# Two Helices Against a Pterin Pyrophosphokinase: A Case Study in Replacements

The target was 2-amino-4-hydroxy-6-hydroxymethyldihydropteridine pyrophosphokinase from Gammaproteobacteria.

Target sequence: MKYATAYIGLGANLGDPVQQLHQALAAITRLTGTKLVQASSFYRNPAIGPEQPDYVNAVAEILTSLAPLDLLDALQAVERKAGRRREYEQRWGPRPLDLDILLYDNKVIEHERLVVPHVEMRHRPFVIFPLLEIAPHITLPTGEPVASLAKALSPECLRKI

Starting binder: QRRKSYAERFLEFLARFLREFEREMRERGNGMSREERKEEFARRFDEFMERFEEFMEELERRQ

Every structure and every binding outcome below was computed, not measured, so each effect is a prediction, and whether any of these designs binds in reality is unknown.

## Positions 10, 39 and 53

The first design carried three replacements at once: Phe10 to Leu on helix 1, and Glu39 to Trp and Glu53 to Asp on helix 2. In the starting template, Phe10 lay against the target's Ala26 and Thr29, Glu39 rested on its Tyr3, and Glu53 formed a salt bridge with its Arg30. Relative to that template, the three together strengthened the predicted association with the target by a large margin, and they were carried forward. Leu10 kept both of Phe10's contacts and Asp53 kept the salt bridge, while Trp39 made only slight contact with the target's Met1. The binder's Met49 newly reached the target's Thr29 and Arg30. The smaller Leu10 may have allowed a closer fit, but the contacts do not show which replacement mattered.

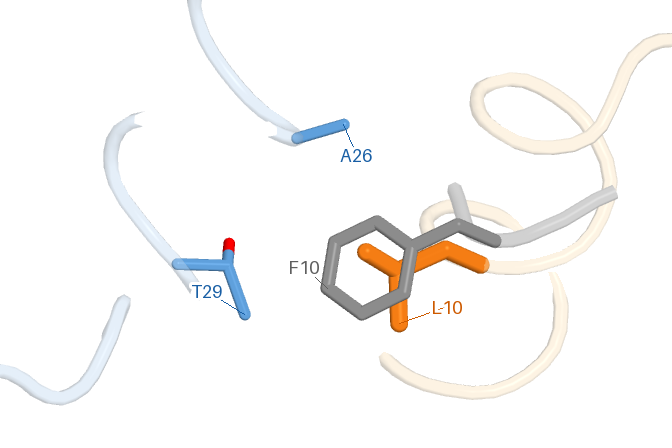
Phe10 to Leu beside the target's Ala26 and Thr29, with the old side chain in gray, the new one in orange and the target's residues in blue. Each close-up shows one of several predicted models, with close polar atoms joined by dashes; the text follows the consensus of the predictions, so the two can differ.

## The charged positions of helix 2

The next design changed Asp46 to Ser. Asp46 sits in the middle of helix 2, where its negative charge formed a salt bridge with the target's Lys35. With serine present, the binder's hold on the target was predicted to loosen severely, so the template kept Asp46. The model found no dependable placement for this variant, and its contacts cannot be read. Serine is neutral and could not have answered the lysine's charge, which probably contributed.

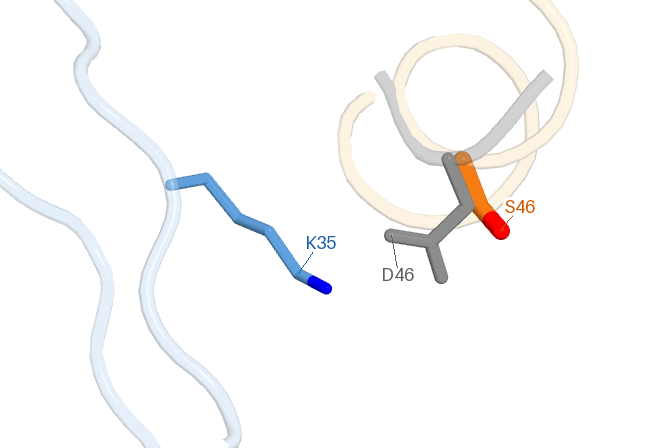
Asp46 to Ser, laid onto the earlier design's pose, near the target's Lys35.

Arg37 to Lys came next, at a helix 2 position that had no steady contact with the target. Against this target, the replacement made for a far worse binder by prediction, and Arg37 was retained. Again the modelled complex did not settle into a trustworthy arrangement. Both side chains are positively charged, and the old one touched nothing on the target, so the contacts leave this result unexplained.

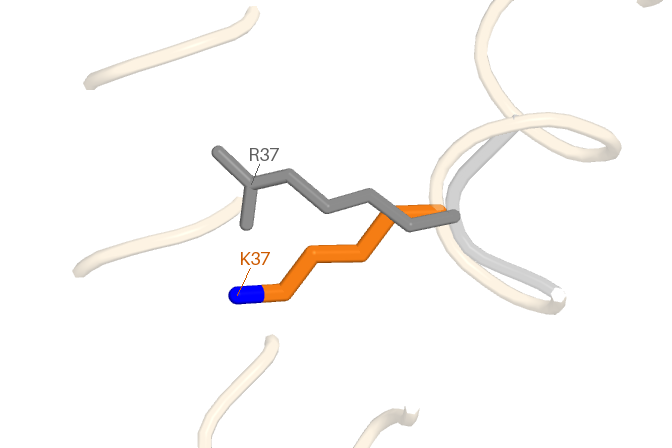
Arg37 to Lys, laid onto the earlier design's pose, with no target residue close enough to be drawn.

Asp53 to Glu then restored the starting residue at that position, now in the company of Leu10 and Trp39. Asp53, toward the end of helix 2, held a salt bridge with the target's Arg30. The Glu53 variant probably bound the target far worse, on the model's evidence, and the template kept Asp53. No reliable pose emerged. Charge was unchanged, so the longer side chain is the likelier source of trouble, although glutamate had made the same salt bridge in the starting binder.

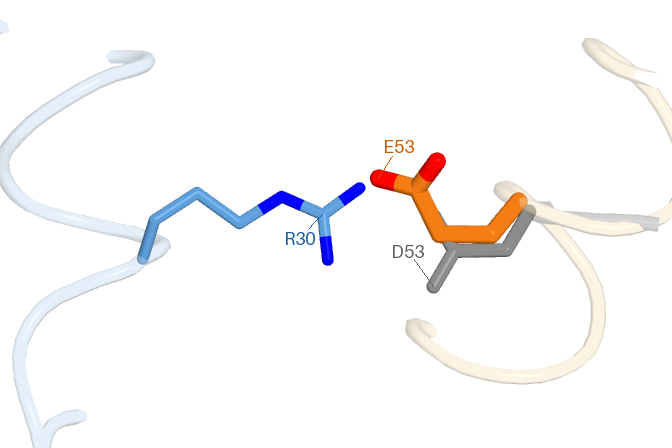
Asp53 to Glu, laid onto the earlier design's pose, near the target's Arg30.

## The apolar face of helix 1

Three leucines of helix 1 were next replaced together: Leu10 to Ile, Leu11 to Ile and Leu14 to Ile. Leu10 touched the target's Ala26 and Thr29, Leu11 its His22 and Leu25, and Leu14 its Leu36. With the three isoleucines in place, the binder was predicted to underperform the template by a wide margin, and the leucines stayed. Ile10 kept only Ala26, Ile11 added Ala26 to its old contacts, and Ile14 moved from Leu36 to Thr29. Elsewhere, Tyr6 lost its hydrogen bond to the target's Arg30, Phe41 left Lys35, and Met49 left Thr29, while Phe52 gained contact with Arg30. Isoleucine is as greasy as leucine but differently branched, so shape rather than polarity was probably at issue. The share of each replacement is unknown.

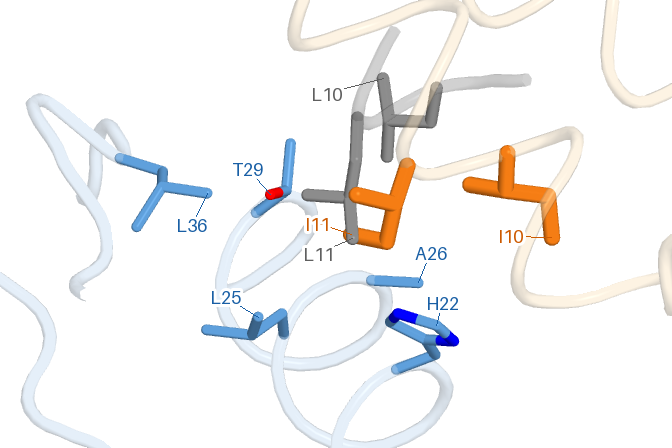
Leu10 to Ile and Leu11 to Ile among the target's His22, Leu25, Ala26, Thr29 and Leu36.

Leu10 to Glu tested a charge at the same position, where leucine lay against the target's Ala26 and Thr29. This replacement greatly weakened the predicted binding to the target, and Leu10 remained. The model offered no pose firm enough to interpret. A negative charge is poorly suited to a spot beside alanine, which probably outweighed any attraction to the target's nearby Arg30.

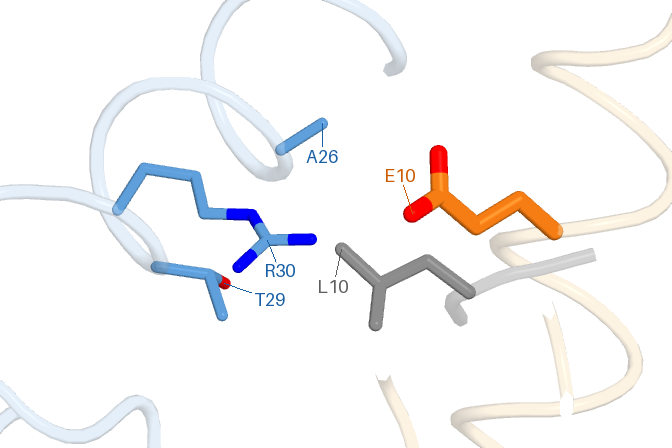
Leu10 to Glu, laid onto the earlier design's pose, near the target's Ala26, Thr29 and Arg30.

## Position 45 and the start of helix 1

Phe45 to Tyr altered an aromatic residue in the middle of helix 2, one that lay over the target's Thr29, Lys35 and Leu36. Relative to the template, it strengthened the predicted association with the target, and Tyr45 was carried forward. The ring kept all three contacts, and its side chain gained hydrogen bonds to the backbone of the target's Thr29 and Leu36. Met49 lost its contact with Thr29. The added hydroxyl probably helped by bringing polar bonds without giving up the aromatic surface.

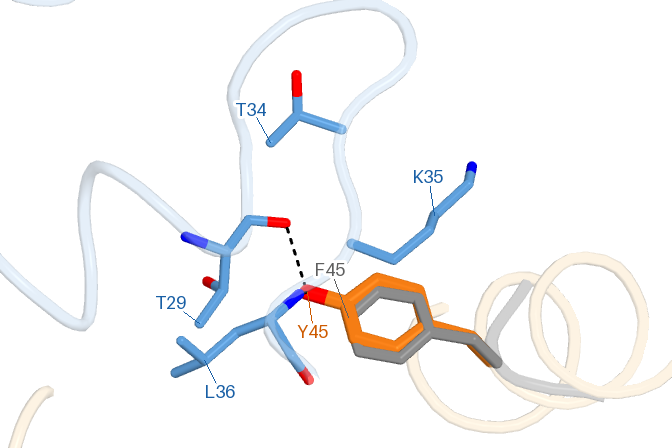
Phe45 to Tyr near the target's Thr29, Thr34, Lys35 and Leu36.

Glu8 to Met followed, near the start of helix 1, where the glutamate rested against the target's His22. With methionine there, the binder's hold on the target was predicted to stay about the same, and the template kept Glu8. Met8 made only faint contact with His22. The old contact with the histidine was therefore probably worth little, and neither charge nor greasiness seems to be required here.

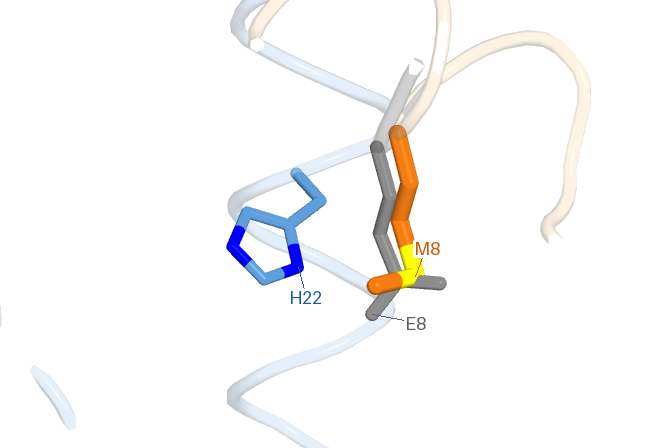
Glu8 to Met beside the target's His22.

## The length of helix 1

The following design combined Leu10 to Asn, Leu18 to Pro and Glu35 to Ile. Leu10 lay against the target's Ala26 and Thr29, Leu18, near the far end of helix 1, touched its Val37, and Glu35 on helix 2 had no steady contact. Against the target, the trio made for a much worse binder, as modelled, and none of it was kept. Asn10 formed a hydrogen bond to Thr29, Pro18 only grazed Val37, and Ile35 still found no lasting partner. Lys38 gained contact with the target's Tyr3 and a hydrogen bond to its Thr5, and Leu14 reached Thr29, while Phe41 lost Lys35. Proline disrupts helices and may have been the main fault, but the three effects cannot be separated.

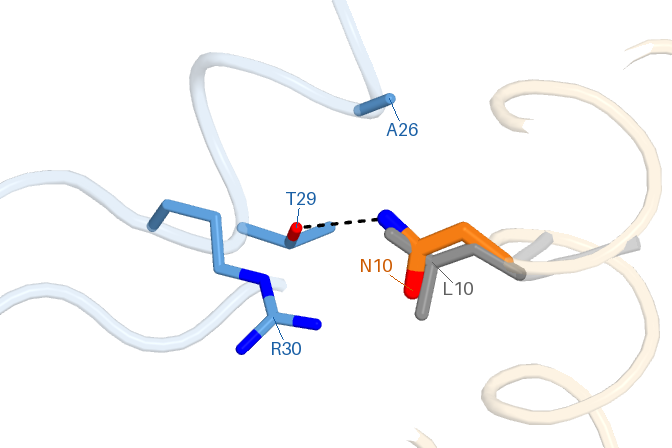
Leu10 to Asn near the target's Ala26, Thr29 and Arg30.

Leu18 to His then changed that far position alone, where leucine touched the target's Val37. The His18 variant probably bound the target better, by the same kind of prediction, and it became the new template. His18 kept Val37 and added the target's Gln38. Lys38 gained a salt bridge with the target's Asp105, while Ala7 lost Gln23 and Phe41 lost Lys35. A polar ring can sit beside both valine and glutamine, which is a plausible reason for the gain.

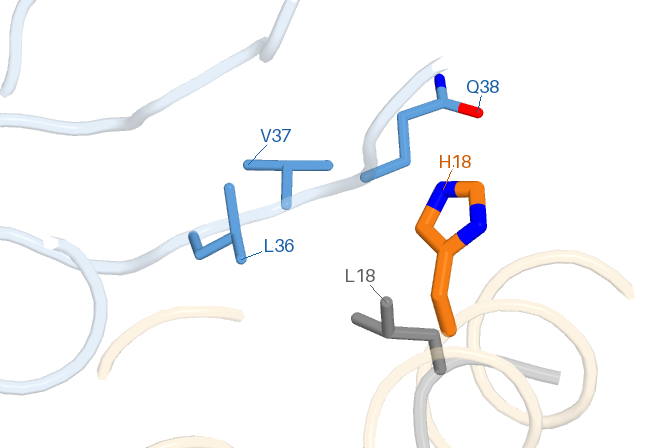
Leu18 to His near the target's Leu36, Val37 and Gln38.

## The middle of helix 2

Ala42 to Leu enlarged a small residue that nestled against the target's Tyr3 and Lys35. With leucine in place, the binder was expected to fall far short of the template, and Ala42 stayed. Leu42 kept both contacts and added the target's Leu63, but Lys38 lost its salt bridge with Asp105, and Tyr45 lost both its hydrogen bond and its contact at Thr29. The extra bulk probably pushed the neighbouring contacts out of place.

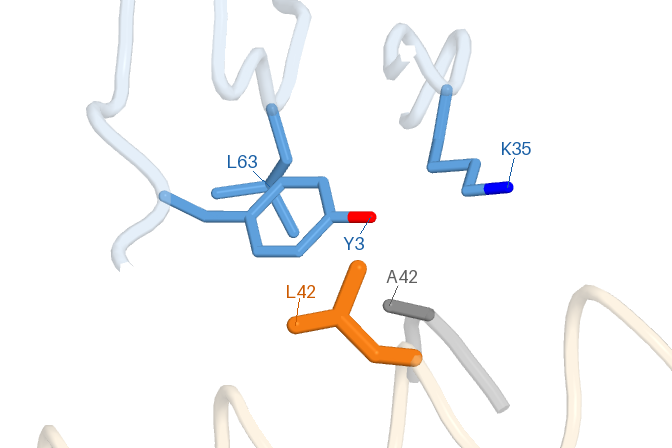
Ala42 to Leu near the target's Tyr3, Lys35 and Leu63.

Three helix 2 replacements came next: Lys38 to Arg, Tyr45 to Leu and Met49 to Ser. Lys38 bonded to the backbone of the target's Tyr3, touched Tyr3 and Leu63, and paired with Asp105. Tyr45 held Thr29, Lys35 and Leu36, with hydrogen bonds to the backbone of Thr29 and Leu36, and Met49 lay on Arg30. Together the three greatly weakened the computed binding to the target, and all were dropped. Arg38 preserved the salt bridge and the backbone bond and added a hydrogen bond to Thr5, but Leu45 retained only Lys35, and Ser49 had no steady contact. On helix 1, Tyr6 lost its bond to Arg30, Leu10 lost Ala26, and Leu11 lost His22. The loss of Tyr45's ring and hydroxyl is a likely contributor, though the design does not isolate it.

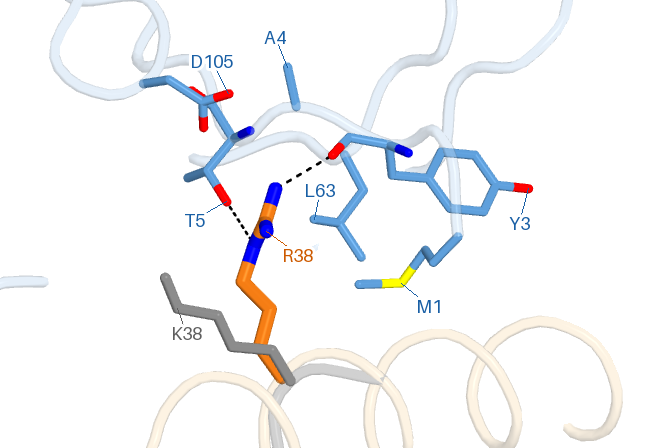
Lys38 to Arg, with the old binder laid onto the new pose, near the target's Met1, Tyr3, Ala4, Thr5, Leu63 and Asp105.

## From Tyr6 to Phe41

Tyr6 to Phe removed a hydroxyl near the start of helix 1, where the tyrosine made a hydrogen bond to the target's Arg30. Relative to the template, it did not noticeably alter the predicted association with the target, and Tyr6 was kept. Phe6 only brushed against Arg30. That hydrogen bond was therefore probably dispensable, perhaps because Asp53 also engages the arginine.

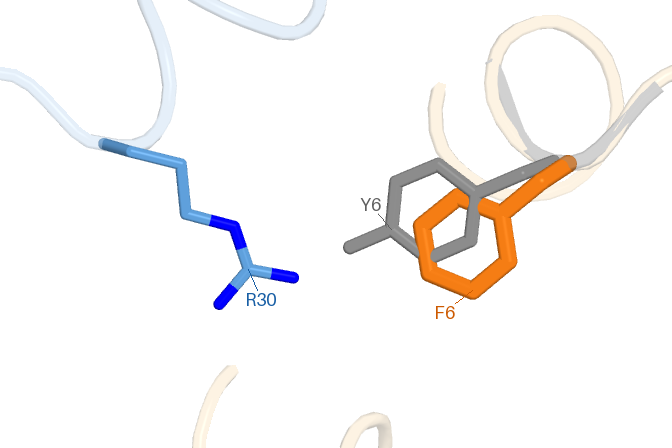
Tyr6 to Phe beside the target's Arg30.

Leu10 to His put a polar ring where leucine lay against the target's Ala26 and Thr29. With histidine there, the binder's hold on the target was predicted to loosen, and the template was unchanged. His10 kept Thr29 but lost Ala26. Leu14 gained Val37, Leu11 lost His22, and Tyr45 lost its hydrogen bond and contact at Thr29. Histidine's polarity probably suited the alanine poorly.

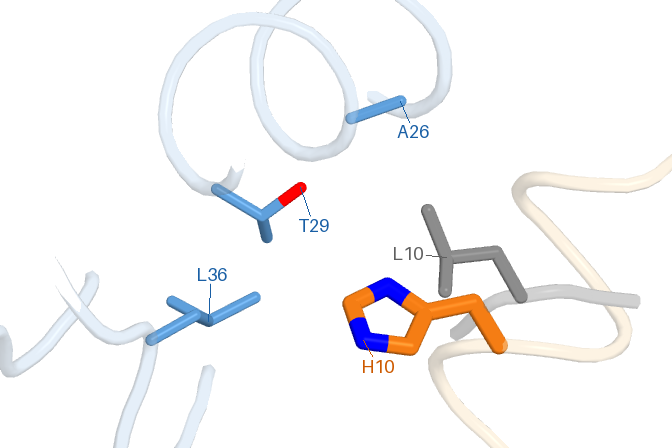
Leu10 to His near the target's Ala26, Thr29 and Leu36.

Phe41 to Asn struck the middle of helix 2, where the phenylalanine covered the target's Val37 and Leu63. Against the target, this made for a far worse binder in the model's estimate, and Phe41 was retained. No pose could be trusted. A small polar side chain cannot replace a large aromatic one between two greasy residues, which is the probable reason.

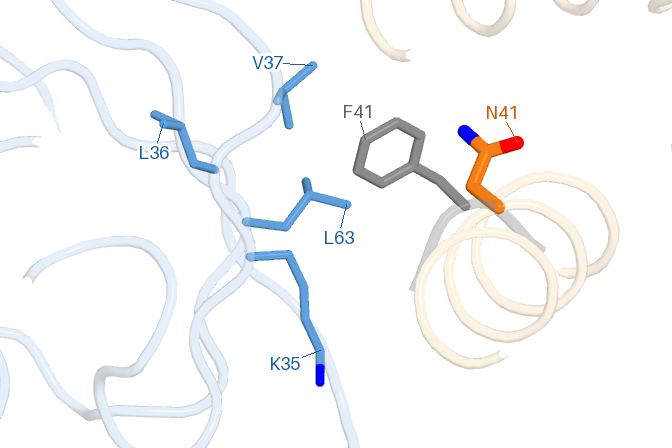
Phe41 to Asn, laid onto the earlier design's pose, near the target's Lys35, Leu36, Val37 and Leu63.

Leu14 to Val shortened a side chain midway along helix 1 that rested on the target's Leu36. The Val14 variant probably bound the target worse, again by prediction, and Leu14 stayed. Val14 still touched Leu36, but Tyr45 lost its hydrogen bond and contact at Thr29, and Met49 lost Arg30. Valine's smaller size probably left the surrounding interface less well supported.

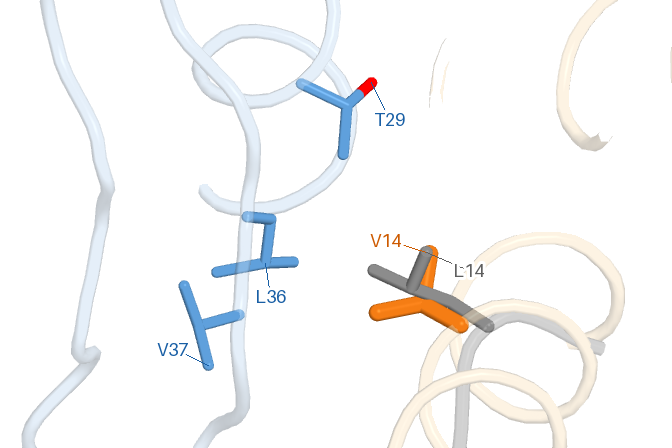
Leu14 to Val near the target's Thr29, Leu36 and Val37.

## Around the target's Arg30, Ala26 and His22

Asp53 to Asn removed the charge that paired with the target's Arg30 while nearly preserving the side chain's size. With asparagine in place, the binder was predicted to match the template, which kept Asp53. Asn53 had no steady contact. Tyr6 exchanged its bond to Arg30 for contact with Ala26, and Leu10 lost both Ala26 and Thr29. The salt bridge was therefore probably not essential in this setting.

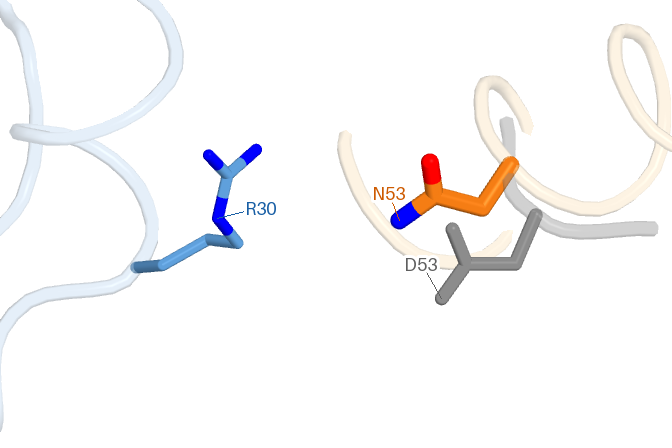
Asp53 to Asn near the target's Arg30.

Leu10 to Val trimmed the side chain facing the target's Ala26 and Thr29. The replacement left the predicted binding to the target about unchanged, and Leu10 was kept. Val10 held on to Ala26 alone, and Tyr45 lost its contact with Thr29. The position probably tolerates a slightly smaller side chain as long as it stays apolar.

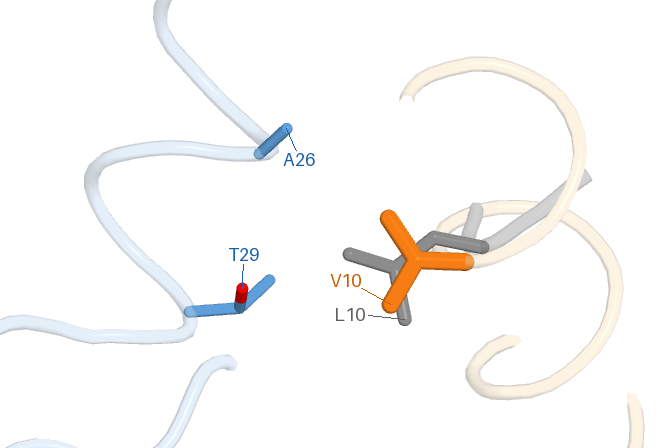
Leu10 to Val near the target's Ala26 and Thr29.

Ala7 to Ser added a hydroxyl near the start of helix 1, where alanine touched the target's His22. Relative to the template, it brought no clear change in the predicted association with the target, and Ala7 remained. Ser7 kept the contact with His22. The two side chains are both small, which probably explains the tolerance.

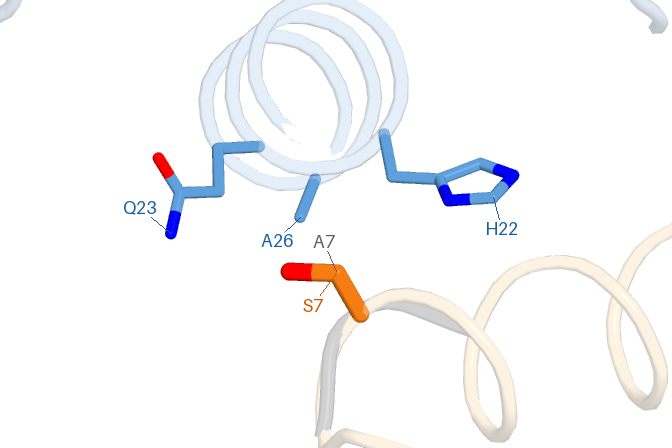
Ala7 to Ser near the target's His22, Gln23 and Ala26.

## The best design

The best design was therefore the template set by Leu18 to His. It differed from the starting binder by Phe10 to Leu, Leu18 to His, Glu39 to Trp, Phe45 to Tyr and Glu53 to Asp, and its predicted advantage over that binder was large.

Best binder: QRRKSYAERLLEFLARFHREFEREMRERGNGMSREERKWEFARRYDEFMERFDEFMEELERRQ

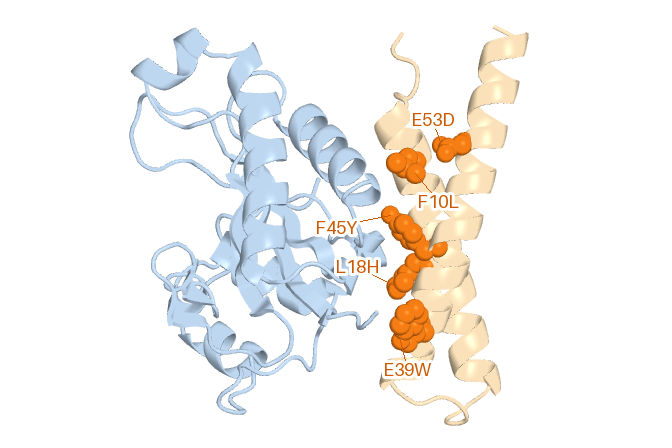
The whole final complex, with the target in pale blue, the binder in pale orange and the side chains that differ from the start as orange spheres.

## What this target wants from a binder

The predictions favor two helices that present a mostly apolar face with a few well-placed polar groups. On helix 1, position 10 wants a modest apolar side chain against the target's Ala26 and Thr29: leucine and valine served about equally, whereas histidine was worse and glutamate much worse. Position 14 favors leucine over valine beside Leu36. Position 18 favors histidine over leucine near Val37 and Gln38. Positions 6, 7 and 8 tolerated the single changes tried.

On helix 2, position 41 wants a large aromatic side chain over Val37 and Leu63, and position 42 a small one near Tyr3 and Lys35. Tyrosine suits position 45, where it combines ring contacts with hydrogen bonds to the target's backbone. Aspartate at position 46 appears important opposite Lys35. At position 53, aspartate and asparagine were about equal and glutamate much worse, so size seems to matter more there than charge. Arginine at position 37 should be left alone, although its contacts do not say why.

Some lessons stay tentative. Tryptophan at position 39 was tested only in company, as were the changes at positions 11, 35, 38 and 49. What the predictions advise against is charge at position 10, bulk at position 42, and the loss of the aromatic ring at position 41.